Side-chain swaps in a nanobody against a DUF1257 protein

The target is a DUF1257 domain-containing protein from the Terrabacteria group.

Target sequence: MSHFTRVRTTLTDTATLAAALRELGFAEVEVHDTAQALHGHRGDVRPETAEVIVRRQHLGIASNDLGFARREDGSYEAIVSEFDRRKYGEAWMKKLLSTYGYLTAVAFAEQHGFAIATDEVETEGTRRLTLRRTVV

Starting nanobody, numbered sequentially rather than by an antibody scheme: DVQLVESGGGLVQPGGSLRLSCAASESISIYAPRAWYRQGPGEQRELVAVIIGPGYELYADSVKGRFTISRDNAKNMVYLLMSNLRPEDTAVYYCNRDENAPWGQGTQVTVSS

In silico complex, binder last:
Amino acid sequence: MSHFTRVRTTLTDTATLAAALRELGFAEVEVHDTAQALHGHRGDVRPETAEVIVRRQHLGIASNDLGFARREDGSYEAIVSEFDRRKYGEAWMKKLLSTYGYLTAVAFAEQHGFAIATDEVETEGTRRLTLRRTVV
Amino acid sequence: DVQLVESGGGLVQPGGSLRLSCAASESISIYAPRAWYRQGPGEQRELVAVIIGPGYELYADSVKGRFTISRDNAKNMVYLLMSNLRPEDTAVYYCNRDENAPWGQGTQVTVSS
């Protein structure tokens, strides 16, 4: 029976997390108000639960479901199959966090009536984005 | 709820510099936006700069190259370093997480010869 590994994250916004997962290529992302059970690689119902789920059939060579469970502090922890730990390891998590950050920046700019005008990478890897007011 | 308090404003000559501080009463996720806004006399409040995560700094075109937003997570602080100040930068400056969150009292910046 496959096991899950739990990975703490600083991610807090459900809609942005789901959008970031879709941007990374997961077309089918479940979002639940109440945590739902994850399924193991044999279709078995596991005791682990999550509010944001990519079901195993959508992971290609999926072993267990991929889940994100909300902690009491409001952050998400990732619940990842031990079988998939290389695939969804540190590098993948960094890409998820970067995508989440970008989507947050775009949404924030749009809420204020801006588009991103320039996108510059600084020496240390920080992106400096210039906002330009959207024509009204 | 988290309280945000602005400080560091003052009177400065054109071309001068100031650093504004935004103290949070407790830790806020680094991926939650932290923003500076300003409101000049008789004007609407406008977005100035935003910091999101370790990788994104957003700037209004009017302050690009003159203002730098930064953060010290250990101190729950966000800063706005303002350089080459102009009279049109005169405003009350506010920090917030978004414009729907409660506003603090702000800190006055006055640029005058």

All structures and outcomes here come from computation, and none is measured experimentally.

1. The first mutant combines Y31->L in the binder's CDR1 with Y56->W in CDR2. Y31 rests on the target's helical residues L97, Y100 and G101, while Y56 lies between helix and strand, against target G101, Y102, R127 and L129. The pair is predicted to strengthen binding and becomes the baseline. L31 touches target T10, L11 and Y100, and W56 keeps the tyrosine's partners. The broader indole ring may better fill the space beside G101, which has no side chain, but neither swap can be credited alone.

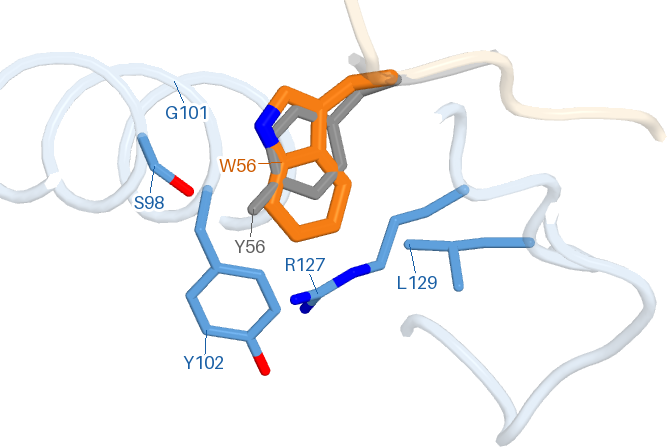
Y56->W beside target G101, Y102, R127 and L129, with the old side chain gray, the new one orange and target residues blue. Here and below, any dashes link polar atoms that lie close in one sampled model; the text counts only contacts that most of the models share.

2. The swap I52->L alters a CDR2 residue that sits against T104 and A105 on the target helix. By the score the mutant is far inferior, and it is dropped. No reliable bound structure emerges. Leucine has the same volume as isoleucine but branches farther from the backbone, a shape that may fit poorly among this baseline's neighboring residues.

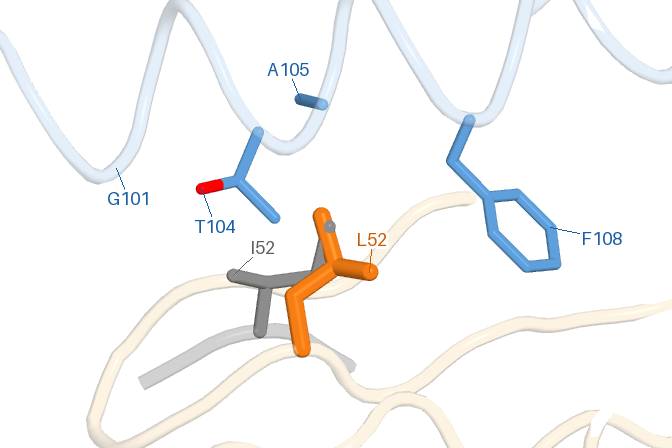
I52->L with target G101, T104, A105 and F108.

3. Next, Y59->V in CDR2 accompanies R97->L in CDR3. Binder Y59 leans on target R128 and forms backbone hydrogen bonds with L129 and L131, whereas binder R97 only grazes target F108. Predicted binding weakens, so the baseline stands. V59 keeps the backbone bonds but loses R128, and elsewhere some contacts with target T10, T104 and L131 disappear, although binder D61 gains a backbone bond to L131. Losing the ring against the arginine could explain the decline, but the second swap may contribute.

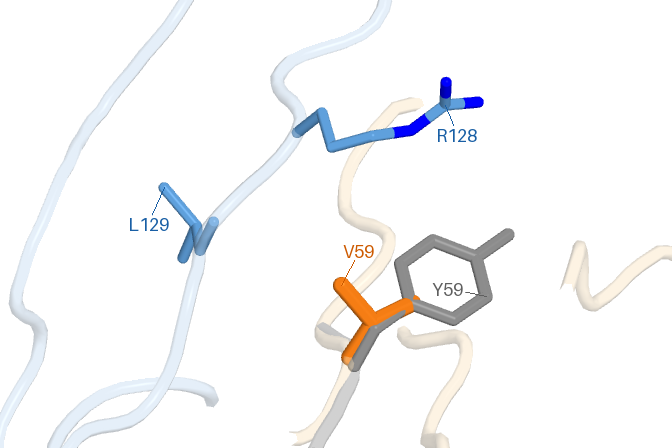
Y59->V with target R128 and L129.

4. This mutant carries L31->F and L58->D. Binder L31 touches target T10, L11 and Y100, and L58 in CDR2 meets the target's nonpolar A105, I116 and L131. The swaps are predicted to weaken binding greatly and are not kept. With no dependable model of the complex, the cause is uncertain, though burying a charged aspartate in a hydrophobic patch is a likely penalty.

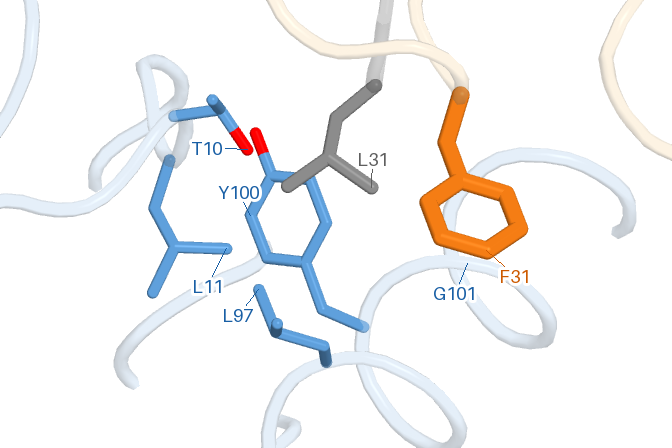
L31->F with target T10, L11, L97 and Y100.

5. Two threonines enter the binder through S29->T and E57->T. S29 in CDR1 hydrogen-bonds to the backbone of target T10. E57 in CDR2 pairs its backbone with target R127 and L129, touches T126 and forms a salt bridge with R128. The result is far inferior by the score, leaving the baseline in place. The mutant cannot be positioned with confidence. Threonine is too short and uncharged to replace the salt bridge, which is a plausible cause, although the two effects are not separated.

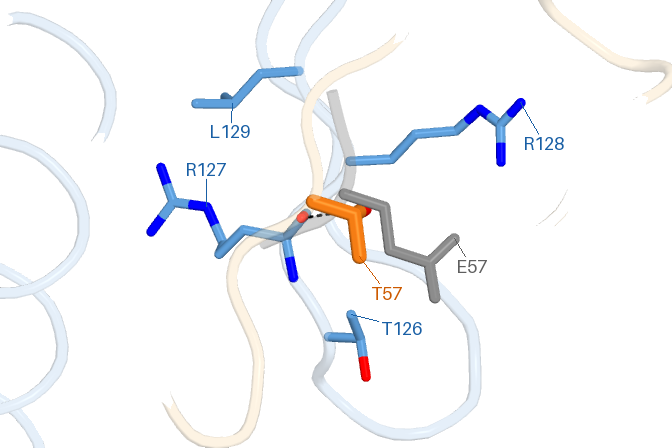
E57->T with target T126, R127, R128 and L129.

6. G55->M adds a side chain to a CDR2 residue whose backbone hydrogen-bonds to that of target R127. Predicted binding is essentially unchanged, and glycine stays. M55 preserves the bond and reaches target S98, while hydrogen bonds from binder S29 to target T10 and from binder E99 to target H112 are lost. The position appears to have room for methionine, with gains and losses perhaps cancelling.

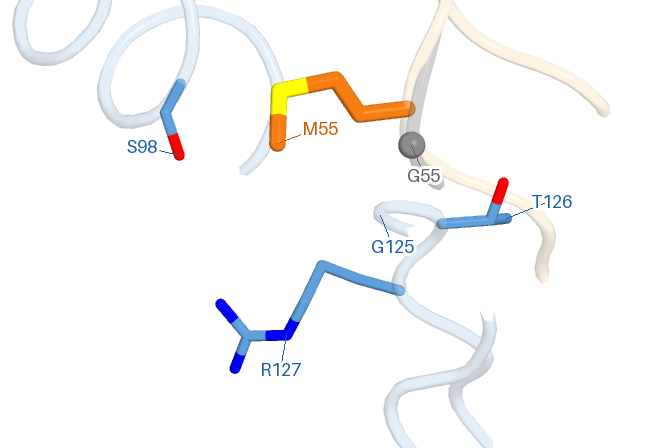
G55->M with target S98, G125, T126 and R127.

7. W56->I and L58->W shrink one CDR2 side chain and enlarge another. W56 contacts target G101, Y102, R127 and L129, and L58 contacts target A105, I116 and L131. A large weakening of binding is predicted, and both swaps are discarded. No trustworthy arrangement of the complex is found. Both positions remain hydrophobic, so shape is the likelier problem: isoleucine may leave a gap, or tryptophan may crowd a site that accommodates leucine.

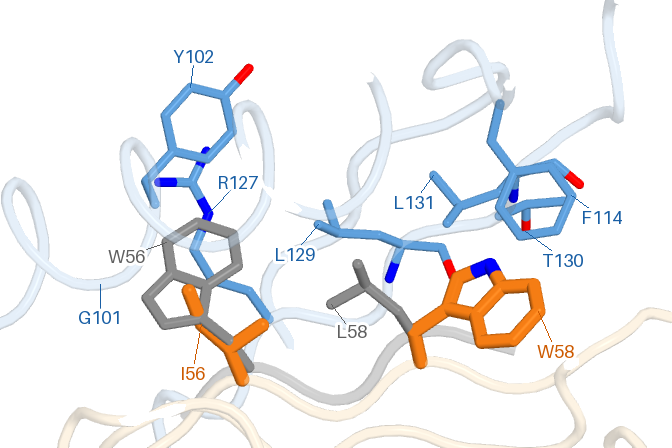
W56->I and L58->W with target G101, Y102, F114, R127, L129 and L131.

8. G53->L replaces a CDR2 glycine that has no consistent contact with the target. The mutant is superior by the score and becomes the baseline. L53 lies against Y100 and T104 of the target helix, probably covering surface that glycine leaves bare. Its neighbors adjust as well: binder I52 gains target F108, and W56 gains target S98. Binder L31 trades target L11 and Y100 for T12, and S29 loses its hydrogen bond.

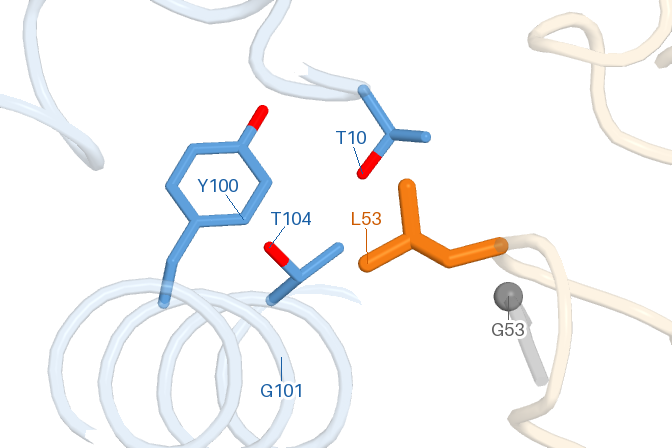
G53->L with target T10, Y100, G101 and T104.

9. I52->K changes a binder residue that now rests on target F108. Binding is predicted to weaken sharply, so isoleucine remains. The calculation yields no convincing complex. Lysine presumably brings a charge into a largely nonpolar site, where it would lose contact with water without finding an acidic partner.

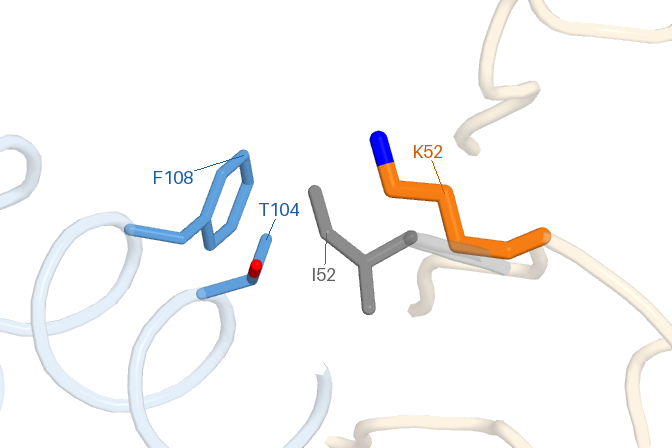
I52->K laid onto the baseline's bound structure, with target T104 and F108.

10. In W56->N, the outgoing binder tryptophan spans target S98, G101, Y102, R127 and L129. This single swap proves far inferior by the score and is rejected. New contacts cannot be assigned reliably. Tyrosine and tryptophan both support a modelled complex, whereas the mutants carrying asparagine or isoleucine here do not, which suggests that the site needs a broad aromatic ring.

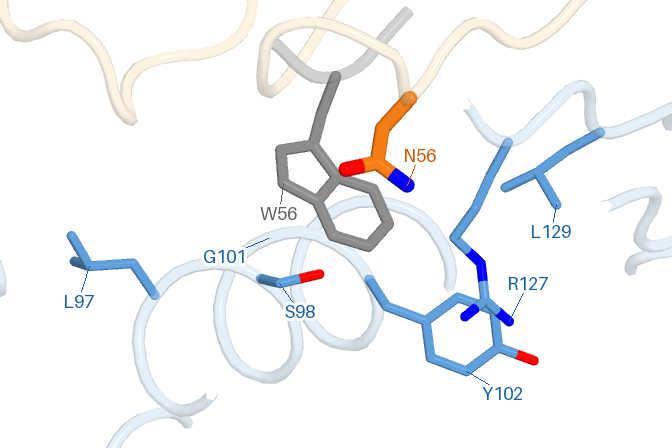
W56->N with target S98, G101, Y102, R127 and L129.

11. I52->V is paired with G55->P. Binder I52 touches target F108, and G55 makes its backbone bond to target R127. Together they are predicted to weaken binding greatly, and the baseline is retained. V52 meets target T104 and A105 instead of F108, while P55 keeps the bond and presses on T126 and R127. Binder L53 loses target T104, E57 no longer lies against R128, and D61 loses its backbone bond to L131, although other contacts form. A rigid proline may disturb the strand pairing, or the shorter valine may underfill its site.

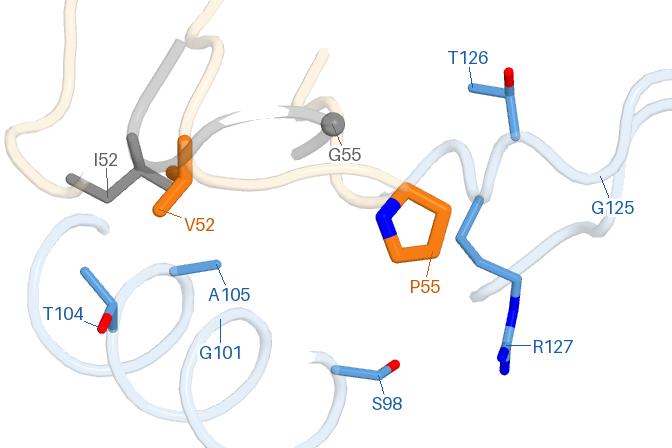
G55->P and I52->V with target T104, A105, T126 and R127.

12. G55->D and E99->D place aspartates in CDR2 and CDR3. G55 bonds to the backbone of target R127, and E99 both touches and hydrogen-bonds to target H112. By the score this mutant is far inferior, and it is set aside. D55 retains the backbone bond, while D99 touches H112 without a hydrogen bond. Among other shifts, binder I52 loses target F108 and L53 loses Y100. The shorter reach of D99 may matter, but mutant 6 loses the same bond with no net cost, so the charge at 55 or the altered helix contacts may also be responsible.

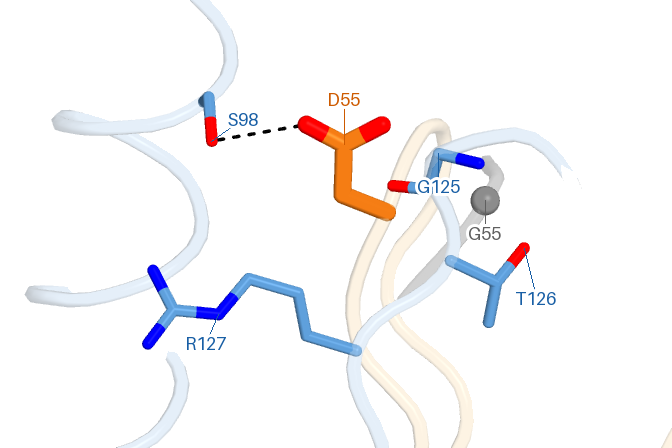
G55->D with target S98, G125, T126 and R127.

13. L31->F is now made alone, where the binder's leucine touches target loop residues T10 and T12. The swap is predicted to strengthen binding and joins the baseline. F31 keeps both contacts and extends to target S75, and binder I52 regains target T104 and A105. The larger ring probably covers this patch more fully. This points toward L58->D as the liability in mutant 4, although position 53 has also changed since then.

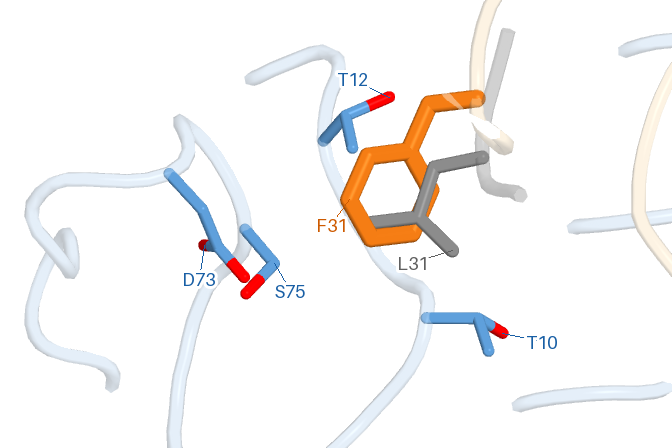
L31->F with target T10, T12, D73 and S75.

14. I52->S and L53->F alter adjacent binder residues facing the target helix. I52 contacts target T104, A105 and F108, and L53 contacts Y100 and T104. Predicted binding falls steeply, and neither swap is carried forward. No credible bound structure is available to show why. A small polar serine may give up hydrophobic contact, and phenylalanine may be too bulky next to it.

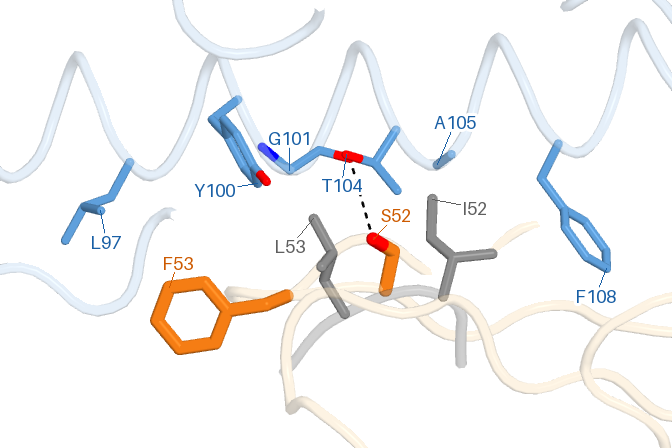
I52->S and L53->F with target Y100, T104, A105 and F108.

15. I52->L is combined with D98->P in CDR3. Binder I52 lies against target T104, A105 and F108, while D98 has no persistent target partner. The mutant is superior by the score, and both swaps are kept. L52 holds the same partners and P98 adds contact with target F108, though binder L58 loses A105. Proline plausibly offers the aromatic ring a nonpolar surface that aspartate lacks. Since I52->L alone fares badly in mutant 2, either P98 compensates or the intervening swaps at 31 and 53 make leucine acceptable.

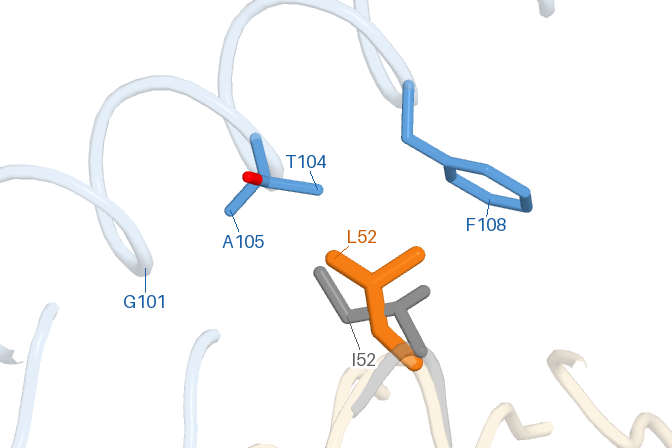
I52->L with target G101, T104, A105 and F108.

Mutant 15 is the best design overall, far superior to the start by the score and with a confidently predicted interface. Its net swaps are Y31->F, I52->L, G53->L, Y56->W and D98->P.

Final sequence: DVQLVESGGGLVQPGGSLRLSCAASESISIFAPRAWYRQGPGEQRELVAVILLPGWELYADSVKGRFTISRDNAKNMVYLLMSNLRPEDTAVYYCNRPENAPWGQGTQVTVSS

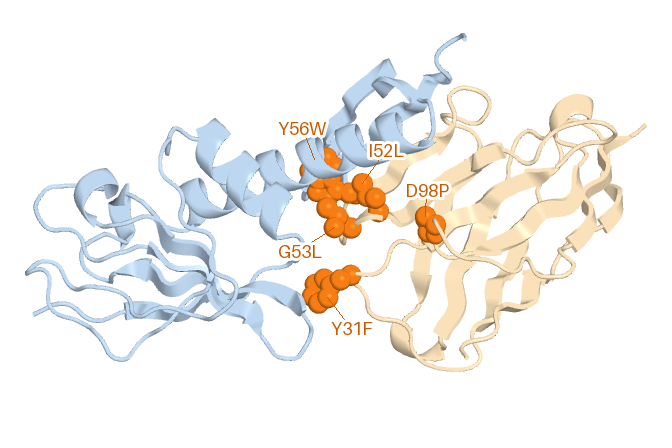
The final complex, with the target pale blue, the binder pale orange and side chains that differ from the start as orange spheres.

The predictions favor a binder that pairs with the target's strand and covers the adjoining helix with hydrophobic side chains. Binder G55, E57, Y59 and D61 supply backbone hydrogen bonds to target R127, L129 and L131. Acidic side chains at 57 and 61 add salt bridges to target R128 and R132, and the tyrosine at 59 rests on R128.

Around this pairing, the favored binder has a large aromatic ring at 56 beside target G101, leucine at 53 against Y100 and T104, and phenylalanine at 31 on the loop bearing T10 and T12. Binder L47, V50, L52, L58 and P98 surround target F108, while glutamate at 99 reaches Q111 and H112. Position 52 appears to need isoleucine or leucine, depending on the rest of the design.

The clearest things to avoid are lysine at binder position 52 and a small polar residue at 56. On the weaker evidence of paired swaps, the predictions also disfavor shrinking 52, putting aspartate or tryptophan at 58, putting proline or aspartate at 55, and removing the acid at 57 or the ring at 59.